Student: The target is a YozE SAM-like domain-containing protein from a marine sediment metagenome: MRTKYTEDFEMFWKNWPGRYNPDGPARKVGKRDAFEIWKTMDDEDRQDAISVLERVSYIGTKYLPDAHRWLKRRMWEDCLKT

The starting antibody Fv is: VH: QVQLQESGPGLVKPSETLSLTCTVSGGSINSPNRGWGWIRQPPGKGLEWIGSIDDRGNTYYNPSLKSRVTISVDTSKNQFSLKMNSMTAADTAVYYCARQNMPITVGRTVLTLLNFSYWGQGTLVTVSS VL: QSALTQPPSVSGAPGQRVAISCTGSSANIGADNRVHWYQQLPRTAPKLLIYGKDNRSSGVPDRFSGSQSGTSASLVITGLQPEDEADYFCQSYKGGTYISVFGTGTKVTVL

Predicted starting complex, target first:
């Protein structure tokens, strides 16, 4: 059966910038892996992760990890501190 | 983990003012995108939202209670408070404080949830002569 | 502000499915405002179960699910267990405002 992603996760994924791709649009991989981490997060953490996505896009994507690693490492917290 | 605890008198005389305080521990009252709300529940009845204060200091009140309610924050004590004037027997209830997810902006979209993630254990306030 | 309407009670045997409706208006649920669900065990504070229509809060079992369409929302409990006996409240807000509105509450009884 297809994985049913929740509405808030789809909003996160839609706004995730992806890694730089010299051959075309930015690439996003590991959506299911990211959702598995997302499911373990509480509602406040999920909202915080979404809230900083514009800043993630601005910083640039050269050293950006995949979404699931960014979530697993709680990297949105660094963005909130600034 | 964030914890909330209500404090204040359990008995209030009719026409007097209720004053309750919620102490926040395990987190900051200044957390970005967080609001702080008061909800009450008369014995054996449902939940009624009283009001909230957001992370920028804006207050929002239940229109039916707005004329007699004030919510404020004391950041130095990591607390927020409820004052409710002109109490009557109908105001007898368990009063809860809770932390709320305030709206955030993502691109051109505003995500508005306004759910209450963490609740205090509640404090019974009885209005009686 | 008018409360969201819920049935006063629903019941089911262990292992069965129960559904709790939450009916609003064009001014709240019908404005595509998100619905949240809380479980309240006897003499305890409410606990967040479902937020944002269909997102389970951390630690909430998969047998709880939420949905929303039109002016209504639904909480479904499958595989009903004795510990699910509680009061359940929905919540939304009035469109264009930050005014929160709770449902009238539903007592779930496990037979």
């Amino acid at each position: 059966m297809r994985t049913k992603y929740t509405e808030d996760f789809e909003m996160f994924w839609k706004n995730w910038p992806g890694r730089y791709n010299p051959d075309g649009p930015a690439r996003k991989v590991g959506k299911r892996d990211a959702f598995e981490i997302w499911k373990t997060m509480d509602d406040e953490d999920r909202q915080d992760a979404i809230s900083v996505l514009e800043r993630v896009s601005y910083i640039g994507t050269k050293y950006l990890p995949d979404a699931h690693r960014w979530l697993k490492r709680r990297m949105w917290e660094d963005c909130l501190k600034t | 983990q964030v914890q909330l605890q209500e404090s204040g008198p359990g008995l209030v005389k009719p026409s007097e003012t209720l004053s309750l305080t919620c102490t926040v521990s395990g987190g900051s009252i200044n957390s970005p995108n967080r609001g702080w709300g008061w909800i009450r529940q008369p014995p054996g009845k449902g939940l009624e939202w009283i009001g909230s204060i957001d992370d920028r200091g804006n207050t929002y009140y239940n229109p039916s209670l707005k004329s007699r309610v004030t919510i404020s924050v004391d950041t130095s004590k990591n607390q927020f408070s409820l004052k409710m004037n002109s109490m009557t027997a109908a105001d007898t209830a368990v009063y809860y404080c809770a932390r709320q997810n305030m709206p955030i902006t993502v691109g051109r979209t505003v995500l508005t949830l306004l759910n209450f993630s963490y609740w205090g254990q509640g404090t019974l306030v009885t209005v009686s002569s | 502000q008018s409360a969201l309407t819920q049935p006063p009670s629903v019941s089911g045997a262990p292992g069965q499915r129960v559904a709790i409706s939450c009916t609003g208006s064009s001014a709240n649920i019908g404005a595509d405002n998100r619905v949240h669900w809380y479980q309240q065990l006897p003499r305890t504070a409410p606990k967040l179960l479902i937020y944002g229509k269909d997102n389970r809060s951390s630690g909430v079992p998969d047998r709880f699910s939420g949905s929303q369409s039109g002016t209504s929302a639904s909480l479904v409990i499958t595989g009903l267990q004795p510990e699910d006996e509680a009061d359940y409240f929905c919540q939304s807000y009035k469109g264009g405002t930050y005014i929160s509105v709770f449902g009238t509450g539903t007592k779930v009884t496990v037979l």

How does it sit?

Tutor: Structures and changes in binding are all computed here, not measured. Each chain is numbered sequentially; H: and L: mark the antibody's heavy and light chains, and target residues have no prefix.

CDR-H3 lies along a target helix, touching D43, E44, Q47, I50 and S51, and reaches M11 and N15. H:R34 forms salt bridges with E44 and D48, and H:R99 with E44. The light chain, mostly around CDR-L2, meets T6, E7, D8, D42, D43 and R46.

Student: Is binding lower or higher after R to W at position L:56?

Tutor: Higher, by prediction. The CDR-L2 arginine offers only a backbone hydrogen bond to R46. Tryptophan keeps it, rests against R2, T6 and K39, and hydrogen-bonds to the K39 backbone. A broad, neutral ring probably suits these basic neighbors better than another positive charge. L:K53 also gains a salt bridge with E7. This mutant becomes the parent sequence, the running best.

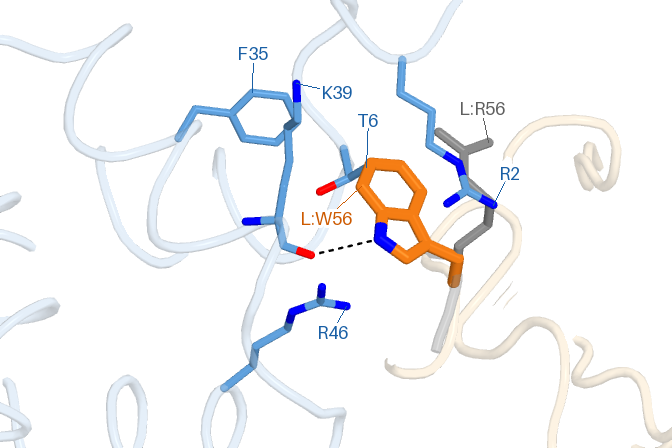
R to W at position L:56 near R2, T6, F35, K39 and R46, with the old side chain gray, the new orange and target residues blue. These views use one predicted model apiece and draw its polar contacts as dashes; the text follows the consensus of the predictions, so the two can differ.

Student: Does S to K at position L:57 leave the target bound more firmly than the parent sequence does?

Tutor: Yes, more firmly in the model. Serine only grazes D43, whereas lysine forms salt bridges with D42 and D43, so its reach and charge likely explain the gain. H:N33 also picks up hydrogen bonds to D48 and S51. The substitution is carried forward.

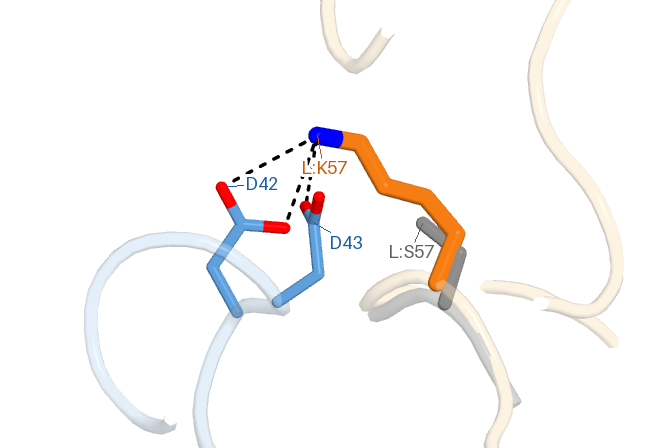
S to K at position L:57, with D42 and D43.

Student: Does R to S at position L:34 make the binder stick better?

Tutor: No, predicted binding stays roughly where it was. This CDR-L1 arginine forms a salt bridge with E7; serine makes no lasting contact, and the acidic L:D54 ends up near E7. The bridge appears dispensable, but the parent sequence stands.

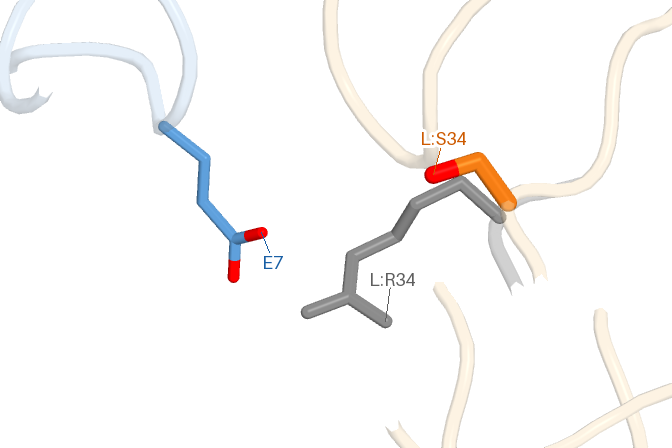
R to S at position L:34, with E7.

Student: How would you classify the effect on binding of R to H at position H:34?

Tutor: Decreased, as computed. In CDR-H1, arginine pairs with E44 and D48. Histidine, shorter and mostly uncharged, holds neither, and hydrogen bonds from H:N33 and H:N101 disappear too. This acidic patch seems to need a long, positive side chain, so arginine stays.

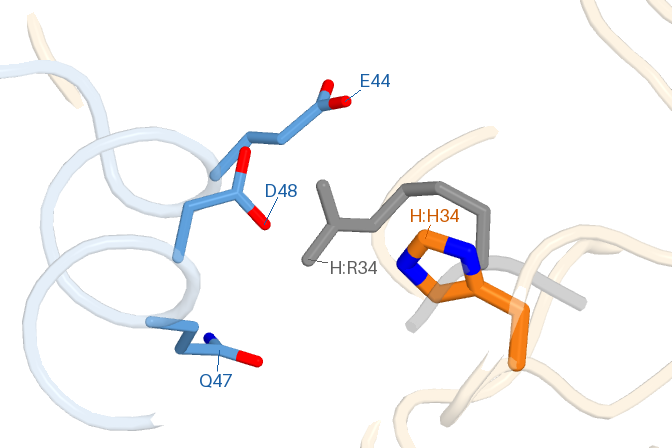
R to H at position H:34, with E44, Q47 and D48.

Student: If we combine R to T at position H:34, I to T at H:104, V to D at H:106 and L to A at H:113, do we lose affinity?

Tutor: Yes, predicted affinity falls sharply. H:T34 loses the salt bridges. H:T104 keeps S51 but lets go of Q47 and I50, and H:A113 loses a faint touch on Q47. H:D106 trades contact with N15 and I50 for a negative charge near E54. Lost charge pairing, thinner hydrophobic cover and repulsion could all contribute, and none of these substitutions is kept.

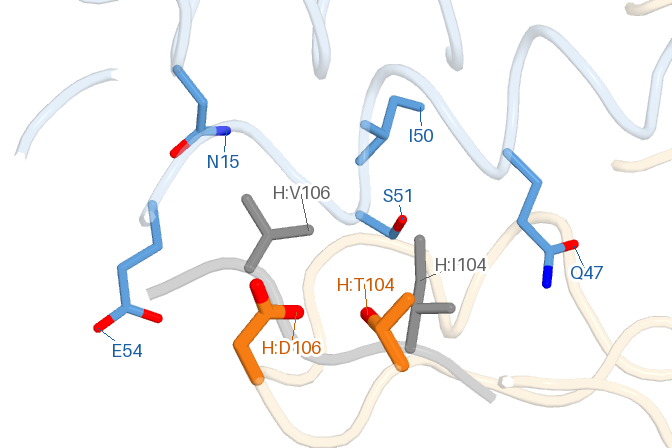
I to T at position H:104 and V to D at H:106, with N15, Q47, I50, S51 and E54.

Student: What happens to target engagement with R to Y at position H:99, I to L at H:104, L to Y at H:113 and S to D at H:117?

Tutor: Much weaker engagement is predicted. H:Y99 gives up the E44 salt bridge, H:L104 retains only S51, and H:Y113 brushes D8 instead of Q47. H:D117 replaces hydrogen bonds to D43 and E44 with a like charge beside D43. A more negative binder plausibly suits this acidic helix poorly, though no single substitution can be blamed. The mutant is dropped.

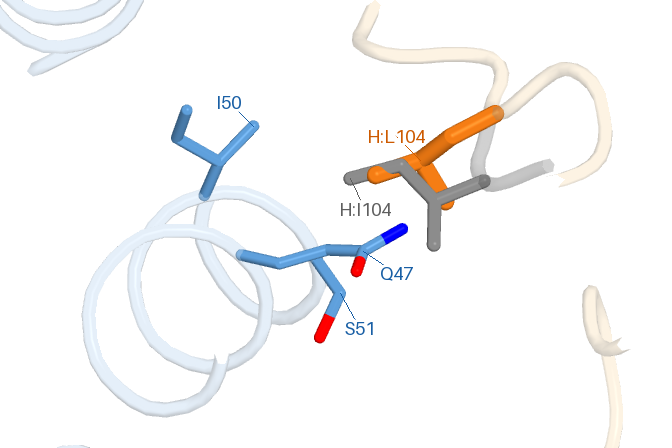
I to L at position H:104, with Q47, I50 and S51.

Student: Does binding go down or up after N to Q at position H:101?

Tutor: Neither; it is computed to be essentially the same. The longer amide still lies against Q47 but loses the hydrogen bond to D43. The H:N33 bonds and the H:M102 backbone bond to Q47 also go, suggesting that these add little. The parent sequence is unchanged.

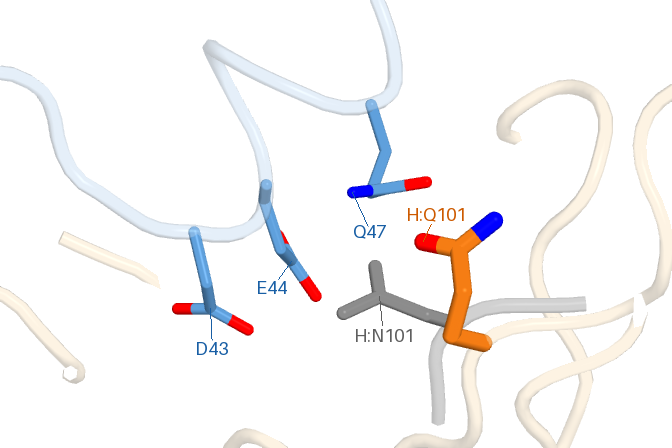
N to Q at position H:101, with D43, E44 and Q47.

Student: Is the target held more firmly with N to L at position H:115?

Tutor: No, about as firmly, the model says. Leucine cannot make asparagine's hydrogen bond to D43 and merely skims it. Other partners, including L:K57, may compensate at D43. The substitution is not adopted.

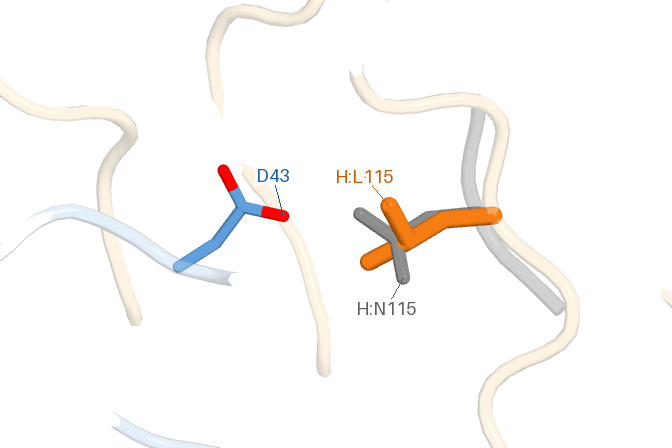
N to L at position H:115, with D43.

Student: Does V to W at position H:106 improve binding?

Tutor: No, expected binding hardly moves. Valine touches N15 and I50; tryptophan keeps both, adds M11 and hydrogen-bonds to N15. There seems to be room for bulk in this part of CDR-H3, but the contacts do not explain why it earns nothing. Valine remains.

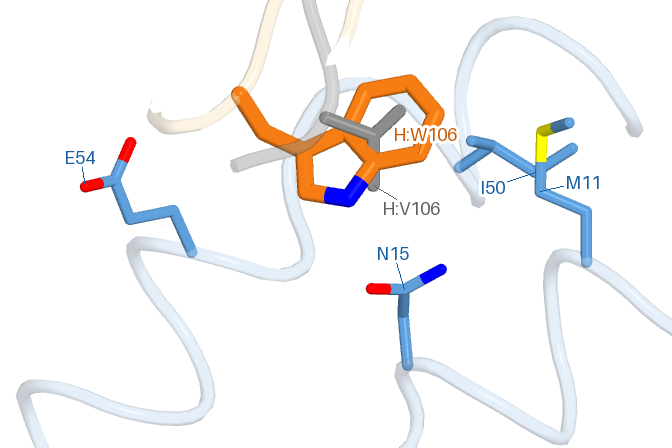
V to W at position H:106, with M11, N15, I50 and E54.

Student: How would you classify N to Q at position H:101, T to N at H:109, S to N at H:117 and N to S at L:55, taken together?

Tutor: Predicted binding is increased. H:Q101 again keeps Q47 and loses D43. H:N109 hydrogen-bonds to N15, where threonine had no stable partner, and H:N117 preserves the bonds to D43 and E44. L:S55 hydrogen-bonds to D8, whereas asparagine leaned on D8 and bonded to T6. H:L113 also settles against Q47.

Since H:Q101 alone is neutral, the gain probably involves the others, but their shares cannot be separated. All four enter the parent sequence.

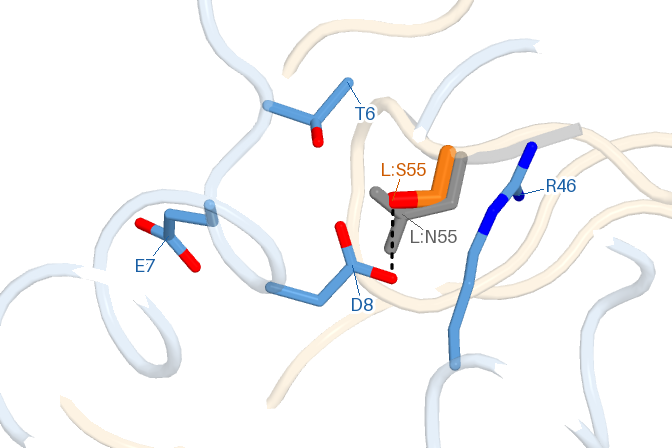
N to S at position L:55, with T6, E7, D8 and R46.

Student: Do we lose affinity with R to P at position H:99?

Tutor: Yes, modelled affinity falls. Proline cannot replace arginine's salt bridge with E44, and H:R34 and H:N117 each lose a hydrogen bond to that residue. Tyrosine here also lost the bridge, so the missing charge is a likely cause, perhaps compounded by proline constraining the base of CDR-H3. Arginine is retained.

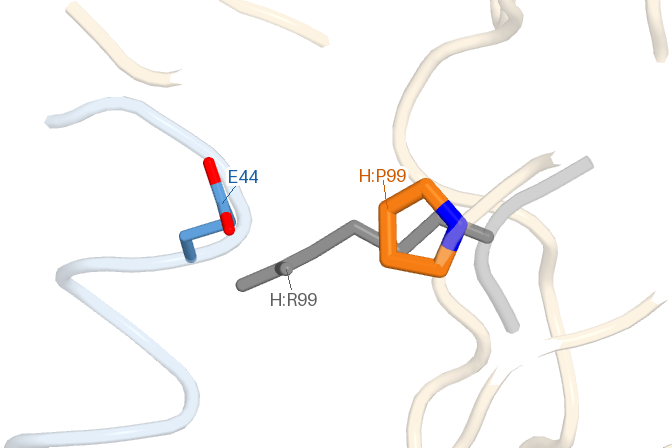
R to P at position H:99, with E44.

Student: What does S to H at position L:55 do to engagement?

Tutor: It is predicted to weaken it. Histidine presses against E7 and D8 but loses serine's hydrogen bond to D8, and L:Y51 loses its own bond to D8. The ring may crowd a spot better suited to a small polar group. Serine stays.

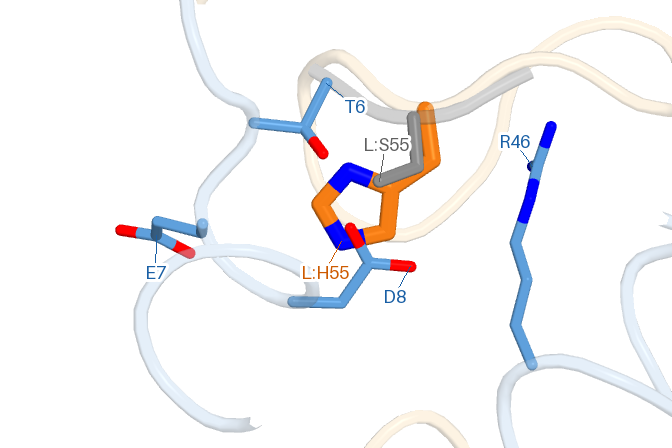
S to H at position L:55, with T6, E7, D8 and R46.

Student: Is binding lower or higher after R to K at position L:34?

Tutor: Neither, by prediction. Lysine keeps the E7 salt bridge without lying as closely against it. As serine was also tolerated, this position seems permissive. The parent sequence keeps arginine.

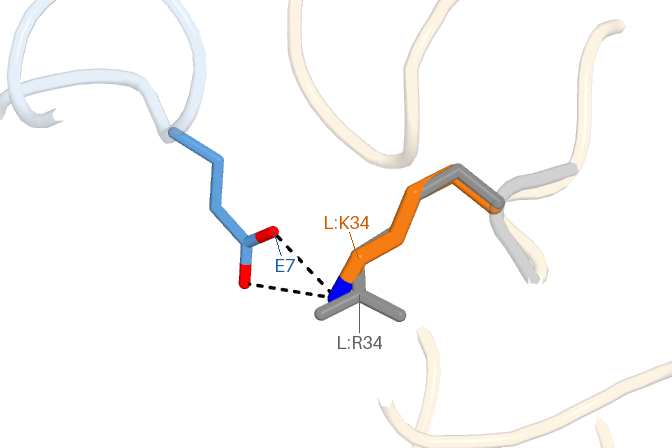
R to K at position L:34, with E7.

Student: Does S to G at position L:58 give a firmer hold on the target?

Tutor: No, the computed hold is about as firm. Serine rests against D42, while glycine hydrogen-bonds to it through the backbone. The side chain apparently matters little, and the substitution is left out.

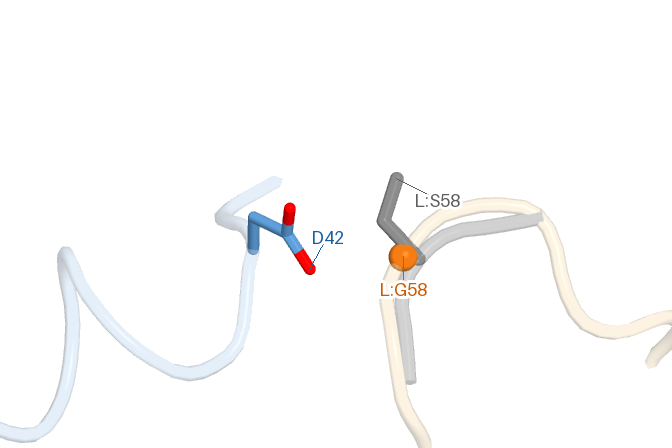
S to G at position L:58, with D42.

Student: Does the binder stick better with L to W at position H:111, N to E at H:117, N to S at L:33 and S to Q at L:100?

Tutor: No, predicted binding stays about level. Leucine touches only M11, while H:W111 spreads over E7, D8, M11 and I50 and hydrogen-bonds to Q47. However, H:E117 exchanges the bonds to D43 and E44 for a like charge near D43, and H:R34 loses its E44 bridge. Neither light-chain position engages the target before or after. Gains and losses may cancel, though nothing isolates them. The parent sequence stands.

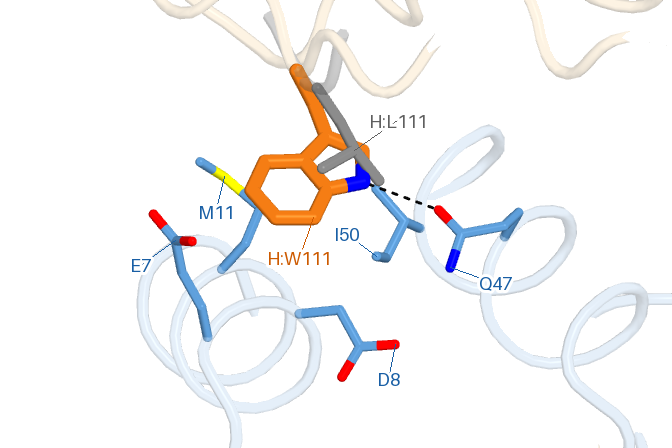
L to W at position H:111, with E7, D8, M11, Q47 and I50.

Student: Which design is best overall?

Tutor: The one carrying L:S55, L:W56, L:K57, H:Q101, H:N109 and H:N117. It is predicted to bind far better than the start, with a confidently modelled interface.

Its sequence is: VH: QVQLQESGPGLVKPSETLSLTCTVSGGSINSPNRGWGWIRQPPGKGLEWIGSIDDRGNTYYNPSLKSRVTISVDTSKNQFSLKMNSMTAADTAVYYCARQQMPITVGRNVLTLLNFNYWGQGTLVTVSS VL: QSALTQPPSVSGAPGQRVAISCTGSSANIGADNRVHWYQQLPRTAPKLLIYGKDSWKSGVPDRFSGSQSGTSASLVITGLQPEDEADYFCQSYKGGTYISVFGTGTKVTVL

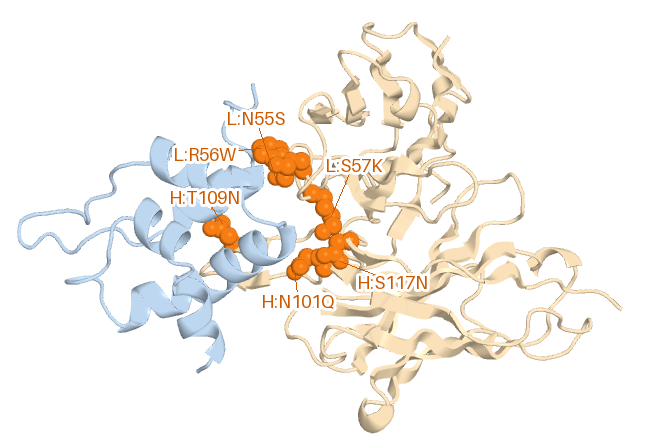
The whole final complex, with the target pale blue, the binder pale orange and side chains that differ from the start as orange spheres.

Student: So what does this target want from a binder?

Tutor: The predictions favor long, positive side chains facing D42, D43, E44 and D48: arginine at H:34 and H:99, and lysine at L:57. They favor tryptophan at L:56 against R2, T6 and K39, and a small hydrogen-bonding residue at L:55 beside D8. With less certainty, because the evidence comes from combined substitutions, they favor neutral amides at H:109 and H:117 and hydrophobic residues at H:104 and H:106. L:34, L:58, H:101 and H:115 tolerate the changes tried.

They argue against removing either heavy-chain arginine or placing histidine at L:55 and, more tentatively, against bringing acids near D43 or E54.